# Fitting a minibinder to an ImmA/IrrE family metallo-endopeptidase

A surface that mixes oily and charged side chains poses an awkward problem: a binder must cover the hydrocarbon without stranding charges away from water. This site, on an ImmA/IrrE family metallo-endopeptidase from *Nocardioides simplex*, had just that mixture, with leucines lying among arginines and glutamate. No experiments were involved, so all structures and binding effects here are computational predictions.

Target sequence: MPDVRLHWTDNPEVLLGRRARWFPIQRVIAIDKRERRLKTRCSLAHELAHIVLGDTCGTEDGLYDDRREQRADEFAARLLLPDLDLLARTIVVTVNDGHAANELNVTLNLYRVRLDTLEPEERAVIDGYVVGAAGEWGA

The starting minibinder, with 79 residues and three helices: MSEEARRVLDRLLEVAERSQANLRADGEELDEEKDREIDEEFSEIKDELYAMAEDGRLTKEELIAFINEHMTPLLSLLA

A model of the two together, with the target as the first chain:
């Protein structure tokens, strides 16, 4: 078995904005310390969602169908990303969905679920931030 | 809320604190044995919560109230 070492770090010069980087000469995988906390945080929110939504008795094979999983993801995404102003500001200042999810400490999937399930009122708020930022760039 | 459900939810917050402390510990390596033990405790707590929801010792209203009151601290410990 090759000797690969894990190096848990939050140093931006090591990670270069990624959650993990492979260093083949040193045989080290540098991993963002937040990755473990992020996984735990999101997994817990998702399981709490299933309990709240009443899915506990329906796990005959230990798995949920796609609709129950989607509902749980929607609940978890709203639980983890409740602050609409923060969400909007992050969208404006980040270059892609992955960067935004990382800044918000959620998985890319939950970030996209939050955006895909915005209520019309929420979308109007976010659109206002985006339009305002575009105007500033045009100045 | 039953006293039993409250104790399980309090354990959830405590395990989250230990998880965060383990990941913030000095040094550049994760203590993998402690991390594994913490994962096992989270798994046990999740099983207890499912059982309590199933038999009514924890209602969905009580869980939502806990989430609303304590989820910010829990998220902070895990962020």
């Amino acid at each position: 078995m090759p000797d690969v070492r894990l190096h848990w770090t939050d140093n931006p010069e090591v990670l270069l904005g990624r959650r993990a980087r492979w260093f083949p000469i040193q045989r080290v995988i540098a991993i963002d310390k937040r990755e473990r906390r992020l996984k735990t945080r999101c997994s817990l929110a998702h399981e709490l969602a299933h309990i709240v939504l009443g899915d506990t008795c329906g796990t005959e094979d230990g798995l949920y169908d796609d609709r129950r999983e989607q509902r749980a993801d929607e609940f978890a995404a709203r639980l983890l990303l409740p602050d609409l102003d923060l969400l909007a500001r992050t969208i404006v200042v980040t270059v892609n969905d992955g960067h935004a999810a990382n800044e918000l400490n959620v998985t890319l999937n939950l970030y996209r679920v939050r955006l895909d399930t915005l209520e019309p009122e929420e979308r109007a708020v976010i659109d206002g931030y985006v339009v305002g930022a575009a105007g500033e760039w045009g100045a | 809320m039953s006293e039993e459900a409250r104790r399980v939810l309090d354990r959830l917050l405590e395990v989250a604190e230990r998880s965060q402390a383990n990941l913030r510990a000095d040094g550049e390596e994760l203590d993998e044995e402690k991390d594994r033990e913490i994962d096992e405790e989270f798994s046990e707590i999740k099983d207890e919560l499912y059982a309590m929801a199933e038999d009514g010792r924890l209602t969905k209203e009580e869980l939502i109230a806990f989430i609303n009151e304590h989820m910010t601290p829990l998220l902070s410990l895990l962020a």

Each variant was built from, and compared with, the template, meaning the best design so far. Residues belong to the binder unless assigned to the target.

## Variant 1

With p.Leu49Met, p.Glu54Ile, p.Ile64Phe and p.Ile67Glu, predicted binding was sharply reduced, and no reliable complex emerged. On helix 3, Ile64 had rested on target Val52 and Ile67 on target Leu48 and Leu79. Placing a carboxylate against those leucines was a plausible cost, though the changes could not be separated.

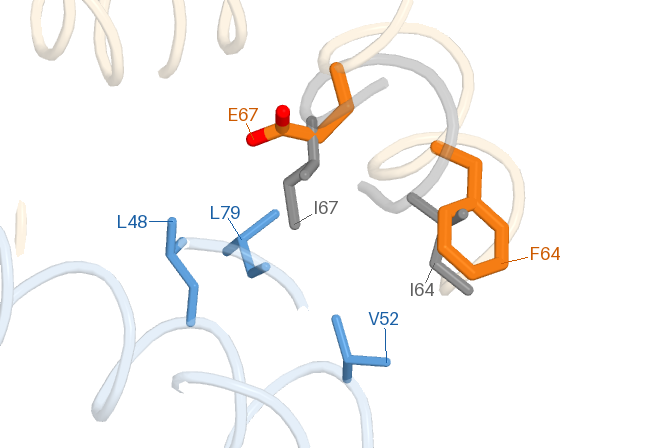
Changes p.Ile67Glu and p.Ile64Phe, overlaid on the template's pose by target Leu48, Val52 and Leu79, with old side chains gray, new ones orange and target residues blue. Each close-up shows one of several predicted models, with close polar atoms joined by dashes; only those that persist from model to model count as bonds in the text.

## Variant 2

Combining p.Asp35Asn, p.Asp39Leu, p.Ile67Leu and p.Leu75Gln gave a much poorer predicted binder, whose placement was uncertain. Both helix 2 aspartates had formed salt bridges with target Arg36, which neutral replacements cannot do. Glutamine also put a polar amide where Leu75 had met target Leu80. Either loss may have mattered.

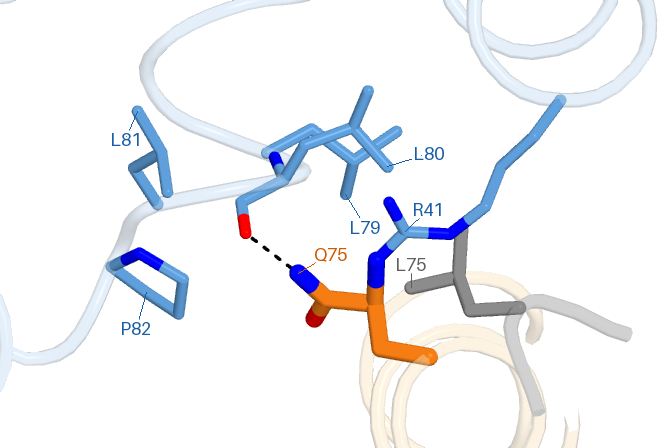
Change p.Leu75Gln near target Arg41, Leu79, Leu80, Leu81 and Pro82.

## Variant 3

The predicted effect of p.Gln20Asp and p.Leu23Tyr, both in helix 1, was negative. Gln20 had only grazed target Arg37, while Leu23 had leaned on target Arg36 and Arg37. With no dependable model of the new complex, the contacts offered no explanation.

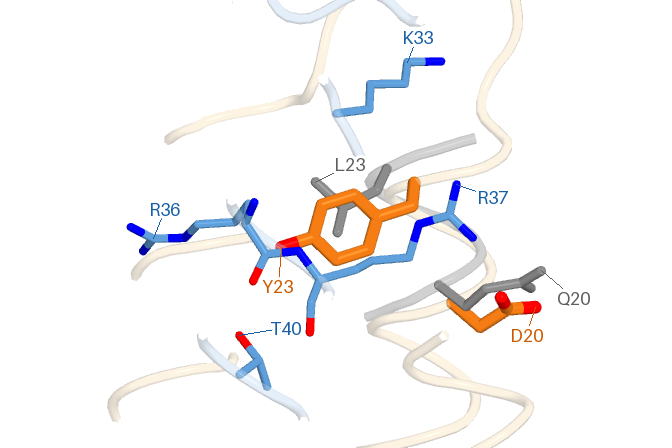
Changes p.Leu23Tyr and p.Gln20Asp beside target Lys33, Arg36, Arg37 and Thr40.

## Variant 4

Predicted binding improved with p.Leu23Tyr, p.Tyr50Arg, p.Lys60Pro and p.Leu75Phe, and this became the template. Where Leu75 had touched target Leu80, Phe75 reached target Arg41, Leu44, Ala45, Leu79 and Leu80, and its backbone hydrogen-bonded to that arginine. The larger ring seemed to fill this mostly nonpolar patch better.

Arg50 exchanged tyrosine's hydrogen bonds to target Glu47 and Tyr64 for a salt bridge with that glutamate. Pro60 sat more closely on target Val52, and Tyr23 lay against target Lys33 and Arg37, so tyrosine here was tolerable in different company. The design advanced despite losing Asp39's salt bridge, and no single change could claim the gain.

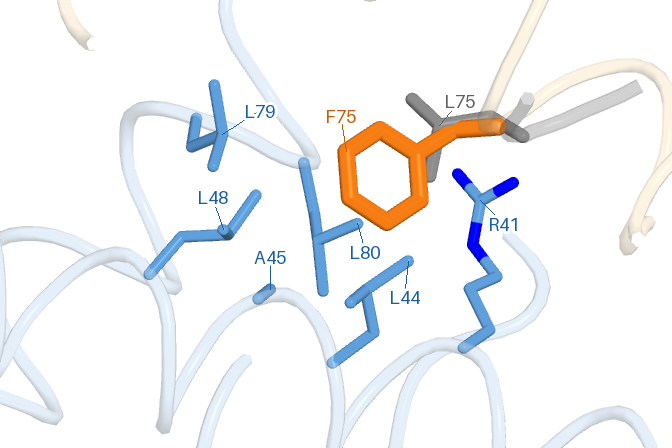
Change p.Leu75Phe among target Arg41, Leu44, Ala45, Leu48, Leu79 and Leu80.

## Variant 5

The pair p.Leu12Gln and p.Leu78Tyr had a strongly negative predicted effect, leaving no trustworthy binding mode. Leu12 in helix 1 had covered target Leu44, and Leu78 in the tail had lain against target Arg41. Glutamine may have been too polar for the first spot, or tyrosine too bulky for the second.

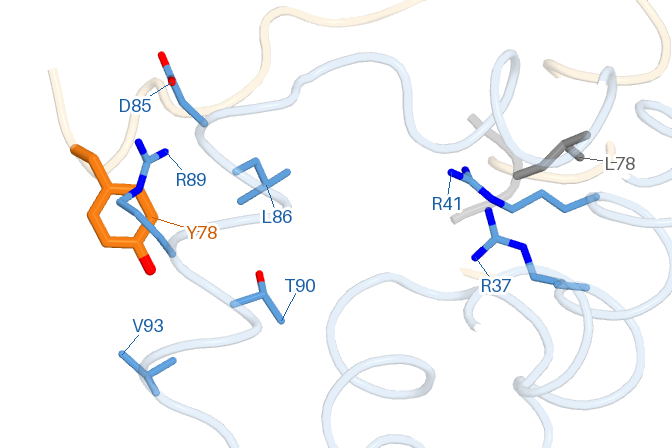
Change p.Leu78Tyr, overlaid on the template's pose, with nearby target residues including Arg37, Arg41 and Leu86.

## Variant 6

Carrying p.Tyr23Lys, p.Glu28Val, p.Glu32Ala and p.Leu49Phe, this variant was a far poorer predicted binder and could not be placed reliably. Lysine brought a positive charge to where Tyr23 had met target Lys33 and Arg37, possibly causing repulsion. Alanine could not keep Glu32's hydrogen bond to target Trp8. Glu28 and Leu49 had made only glancing contacts.

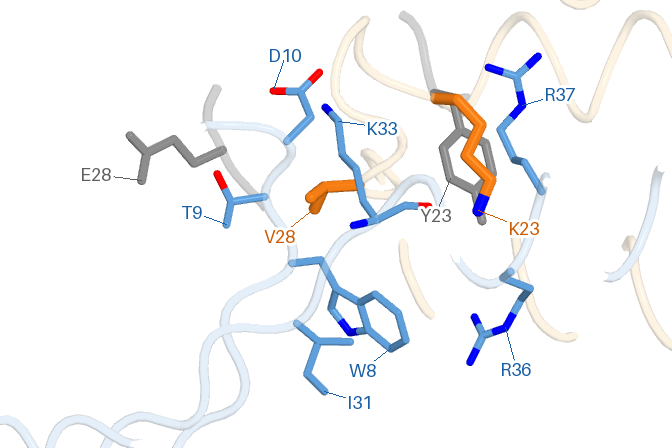
Changes p.Tyr23Lys and p.Glu28Val, overlaid on the template's pose, near target residues including Trp8, Thr9, Lys33 and Arg37.

## Variant 7

After p.Glu28Asn and p.Phe75Val, predicted binding was reduced. Loop position 28 stayed peripheral, but Val75 gave up the ring's contacts and touched target Pro82 instead. Neighboring Leu74 also lost target Leu44. Valine was probably too short for the patch.

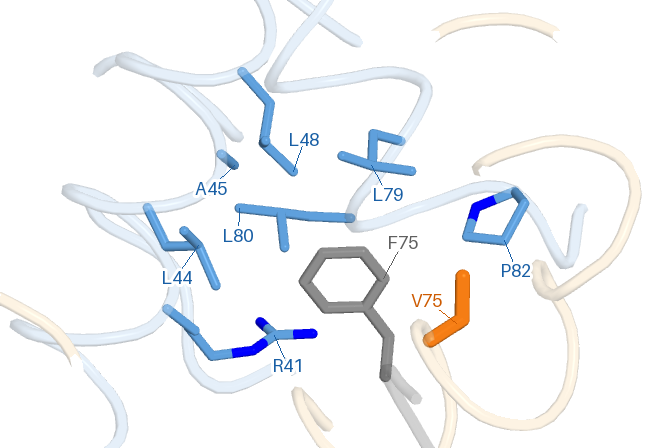
Change p.Phe75Val with target Arg41, Leu44, Ala45, Leu48, Leu79, Leu80 and Pro82.

## Variant 8

Together, p.Asp35Glu, p.Glu54Tyr, p.Ile67Val and p.Leu78Thr greatly reduced predicted binding, and the complex was left unresolved. Asp35 had paired with target Arg36, Glu54 had touched target Thr56, and Leu78 had met target Arg41. The longer acid might have upset the salt bridge, while the smaller residues at 67 and 78 offered less nonpolar surface.

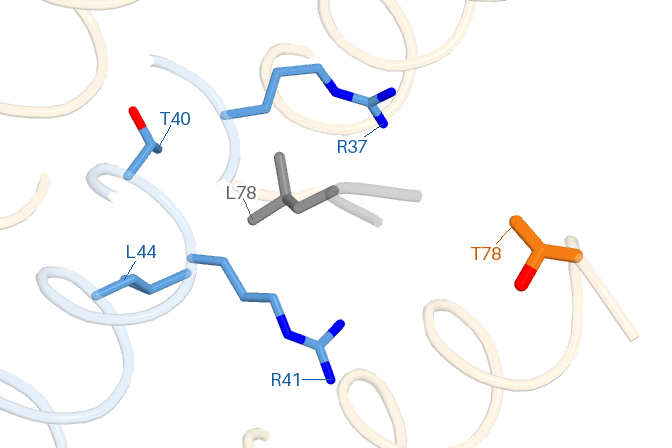
Change p.Leu78Thr, overlaid on the template's pose, near target Arg37, Thr40, Arg41 and Leu44.

## Variant 9

The helix 3 changes p.Ile64Glu and p.Leu74Phe yielded a better predicted binder, and both were kept. Phe74 retained leucine's contact with target Leu44 and added target Arg41, which the binder's Phe75 no longer packed against. A flat ring can lie comfortably along an arginine side chain. Glu64 still met target Val52 and also reached target Phe75, presumably through its hydrocarbon stem.

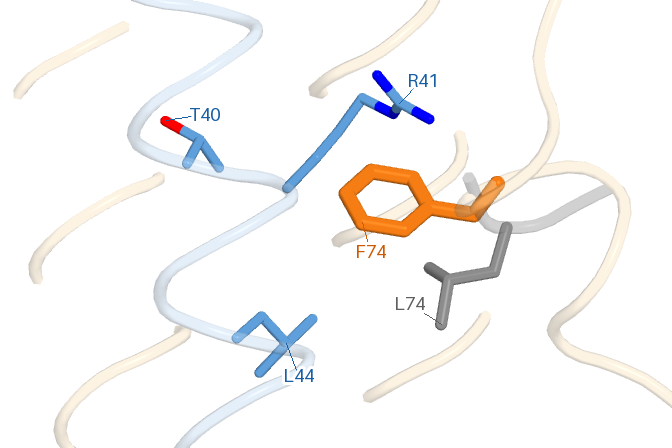
Change p.Leu74Phe beside target Thr40, Arg41 and Leu44.

## Variant 10

For p.Leu30Phe with p.Arg50Lys, the predicted effect was positive, and the template took both. In the loop, Phe30 kept leucine's contact with target Trp8 and added target Lys33. Lys50 lost the salt bridge to target Glu47 but lay along target Ile51 and Thr56, suggesting that the ion pair was dispensable. Tyr23 also gained hydrogen bonds with target Lys33 and Arg37, and Ser76 reached target Pro82.

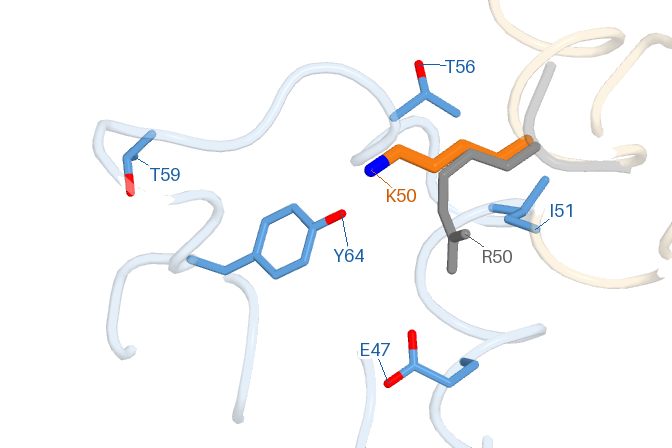
Change p.Arg50Lys near target Glu47, Ile51, Thr56, Thr59 and Tyr64.

## Variant 11

Predicted binding fell steeply with p.Glu32Lys, p.Phe42Lys, p.Phe74Val and p.Ser76Asp, and no convincing complex formed. Phe42 had covered target Thr40 and Leu44, and Phe74 target Arg41 and Leu44. Removing both rings probably left that leucine poorly covered, although the new charges by target Trp8 and Pro82 could also have contributed.

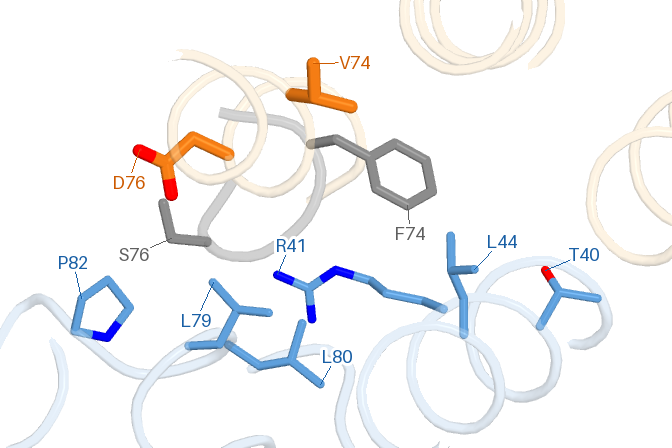
Changes p.Phe74Val and p.Ser76Asp with target Thr40, Arg41, Leu44, Leu79, Leu80 and Pro82.

## Variant 12

Introducing p.Glu3Ala, p.Glu32Leu, p.Asp39Asn and p.Asn68Leu improved predicted binding, and all were carried forward. Leu32, in helix 2, touched target Trp8 as glutamate had and added target Arg36, perhaps because leucine suits both an indole ring and an arginine's stem. Asn39 preserved aspartate's hydrogen bond to target Thr40 without a charge. Leu68 just brushed target Leu79, and position 3 stayed off the interface.

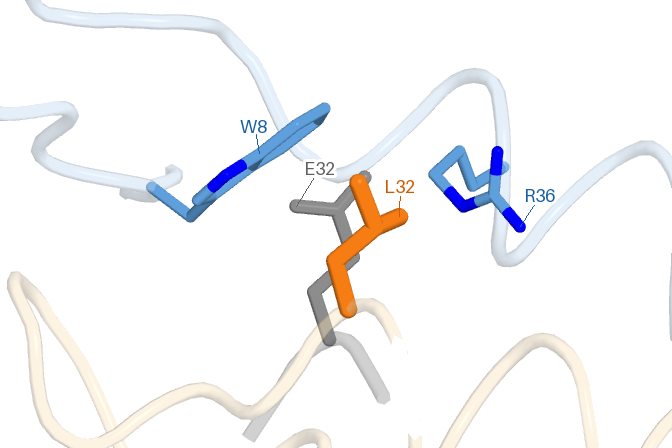
Change p.Glu32Leu beside target Trp8 and Arg36.

## Variant 13

The set p.Asp35Glu, p.Pro60Ala, p.Phe74Trp and p.Phe75Ile made a much poorer predicted binder. Glu35 lost the salt bridge to target Arg36, and Asn39 lost its hydrogen bond. Trp74 kept target Leu44 but not Arg41. Ile75 picked up that arginine yet let go of target Leu44, Ala45 and Leu48, while Ala60 still touched target Val52. Keeping charge or hydrophobicity was apparently not enough when shape changed.

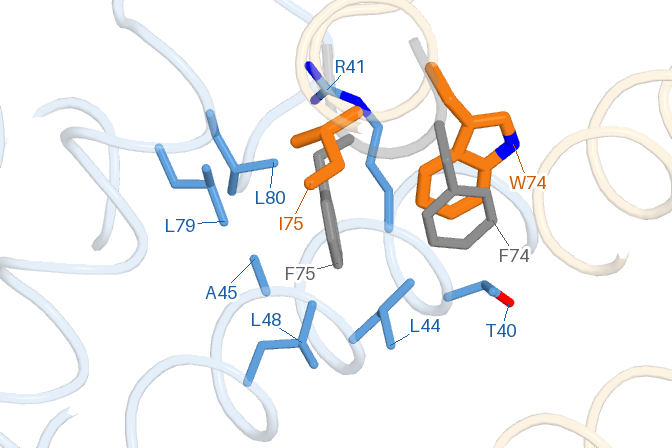
Changes p.Phe75Ile and p.Phe74Trp among target Thr40, Arg41, Leu44, Ala45, Leu48, Leu79 and Leu80.

## Variant 14

In helix 2, p.Lys46Trp and p.Ala53Leu had a large negative predicted effect. Trp46 traded lysine's contact with target Glu47 for target Leu44, Leu48 and Ile51, and Leu53 pressed more closely on target Ile51. Farther away, Tyr23 lost its packing on target Lys33 and its hydrogen bond to the target Arg37 backbone, gaining one to target Thr40. The added bulk may have shifted the binder, outweighing the new nonpolar contacts.

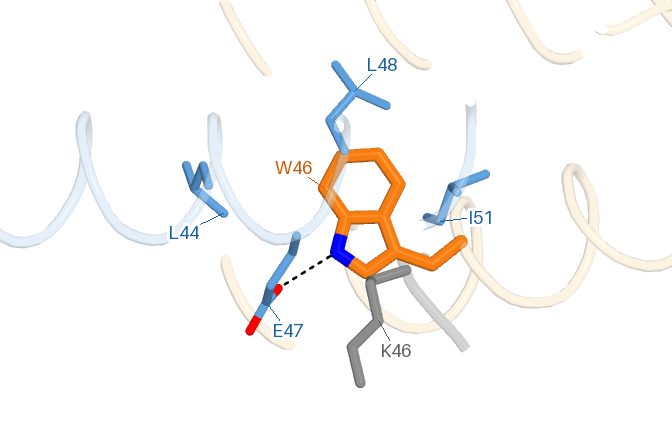
Change p.Lys46Trp near target Leu44, Glu47, Leu48 and Ile51.

## Variant 15

With p.Glu54Asp, p.Leu63Tyr, p.Glu64Asp and p.Phe74Tyr, predicted binding was heavily reduced and the binder's position became uncertain. Leu63 had fitted against target Ile51 and Val52, where tyrosine might be too large. The shorter acids may have fallen short of target Thr56 and Val52, and Tyr74 added a hydroxyl to the ring that had covered target Leu44.

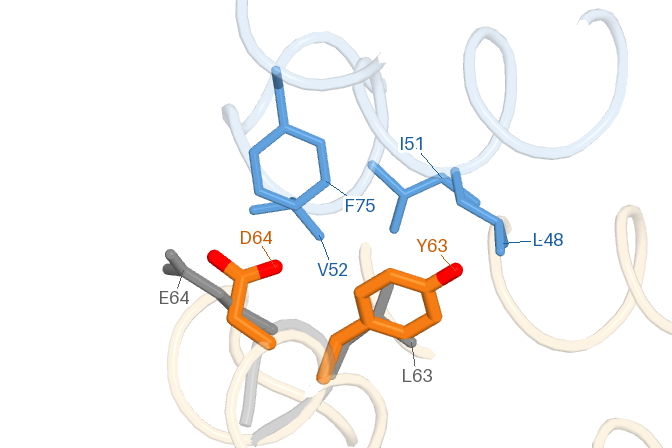
Changes p.Leu63Tyr and p.Glu64Asp, overlaid on the template's pose, by target Leu48, Ile51, Val52 and Phe75.

## Variant 16

The changes p.Asn39Gly and p.Phe75Tyr produced a far poorer predicted binder. Gly39 lost the hydrogen bond to target Thr40, and glycine tends to destabilize helices. Tyr75 kept its backbone hydrogen bond and packed against target Arg41, Leu44 and Leu80, but lost target Ala45, Leu48 and Leu79. Ser76 also left target Pro82. The hydroxyl may have fitted badly among the leucines, though glycine could share the blame.

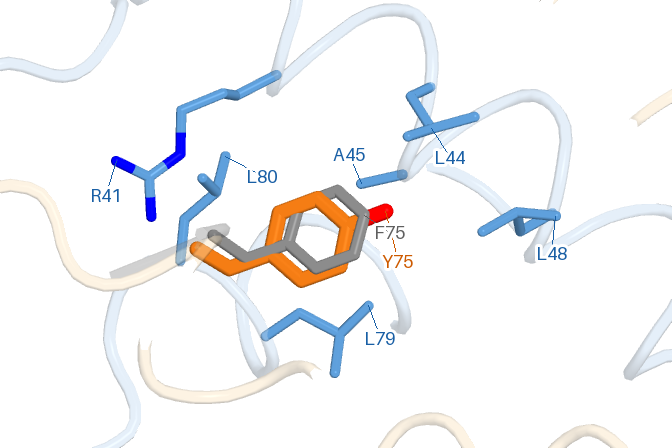
Change p.Phe75Tyr among target Arg41, Leu44, Ala45, Leu48, Leu79 and Leu80.

## The resulting design

Variant 12 was the best overall, accumulating the changes from variants 4, 9, 10 and 12. It was a far better predicted binder than the starting design, with a confidently modelled interface.

Its sequence: MSAEARRVLDRLLEVAERSQANYRADGEEFDLEKDREINEEFSEIKDELKAMAEDGRLTPEELEAFILEHMTPFFSLLA

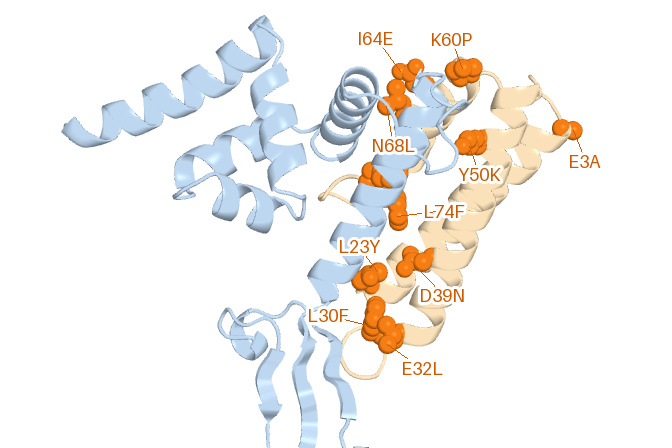
The whole final complex, with the target pale blue, the binder pale orange and side chains that differ from the start as orange spheres.

## What this target wants

Because changes always came in groups, preferences at single positions remained inferences. The predictions favored phenylalanine at 74 and 75, covering the target's Arg41 and the nonpolar patch of Leu44, Ala45, Leu48, Leu79 and Leu80. Phe42 and Ile67 flanked them, while Pro60, Leu63 and Lys50 covered target Ile51 and Val52.

Around target Trp8, Lys33, Arg36 and Arg37, they favored rings or nonpolar side chains, namely Tyr23, Phe30 and Leu32. Polar partners completed the fit: Asp35 for target Arg36, Asn39 for target Thr40, and the loop acids Asp26 and Glu28 for target Lys33 and Arg5.

The predictions disfavored designs that replaced either phenylalanine at 74 and 75, even with another aromatic, or that altered Asp35, Ile67 or Leu78. They also argued against polar groups facing the leucine patch and extra bulk around 46, 53 and 63. Well-fitted side chains generally fared better than simply larger or greasier ones.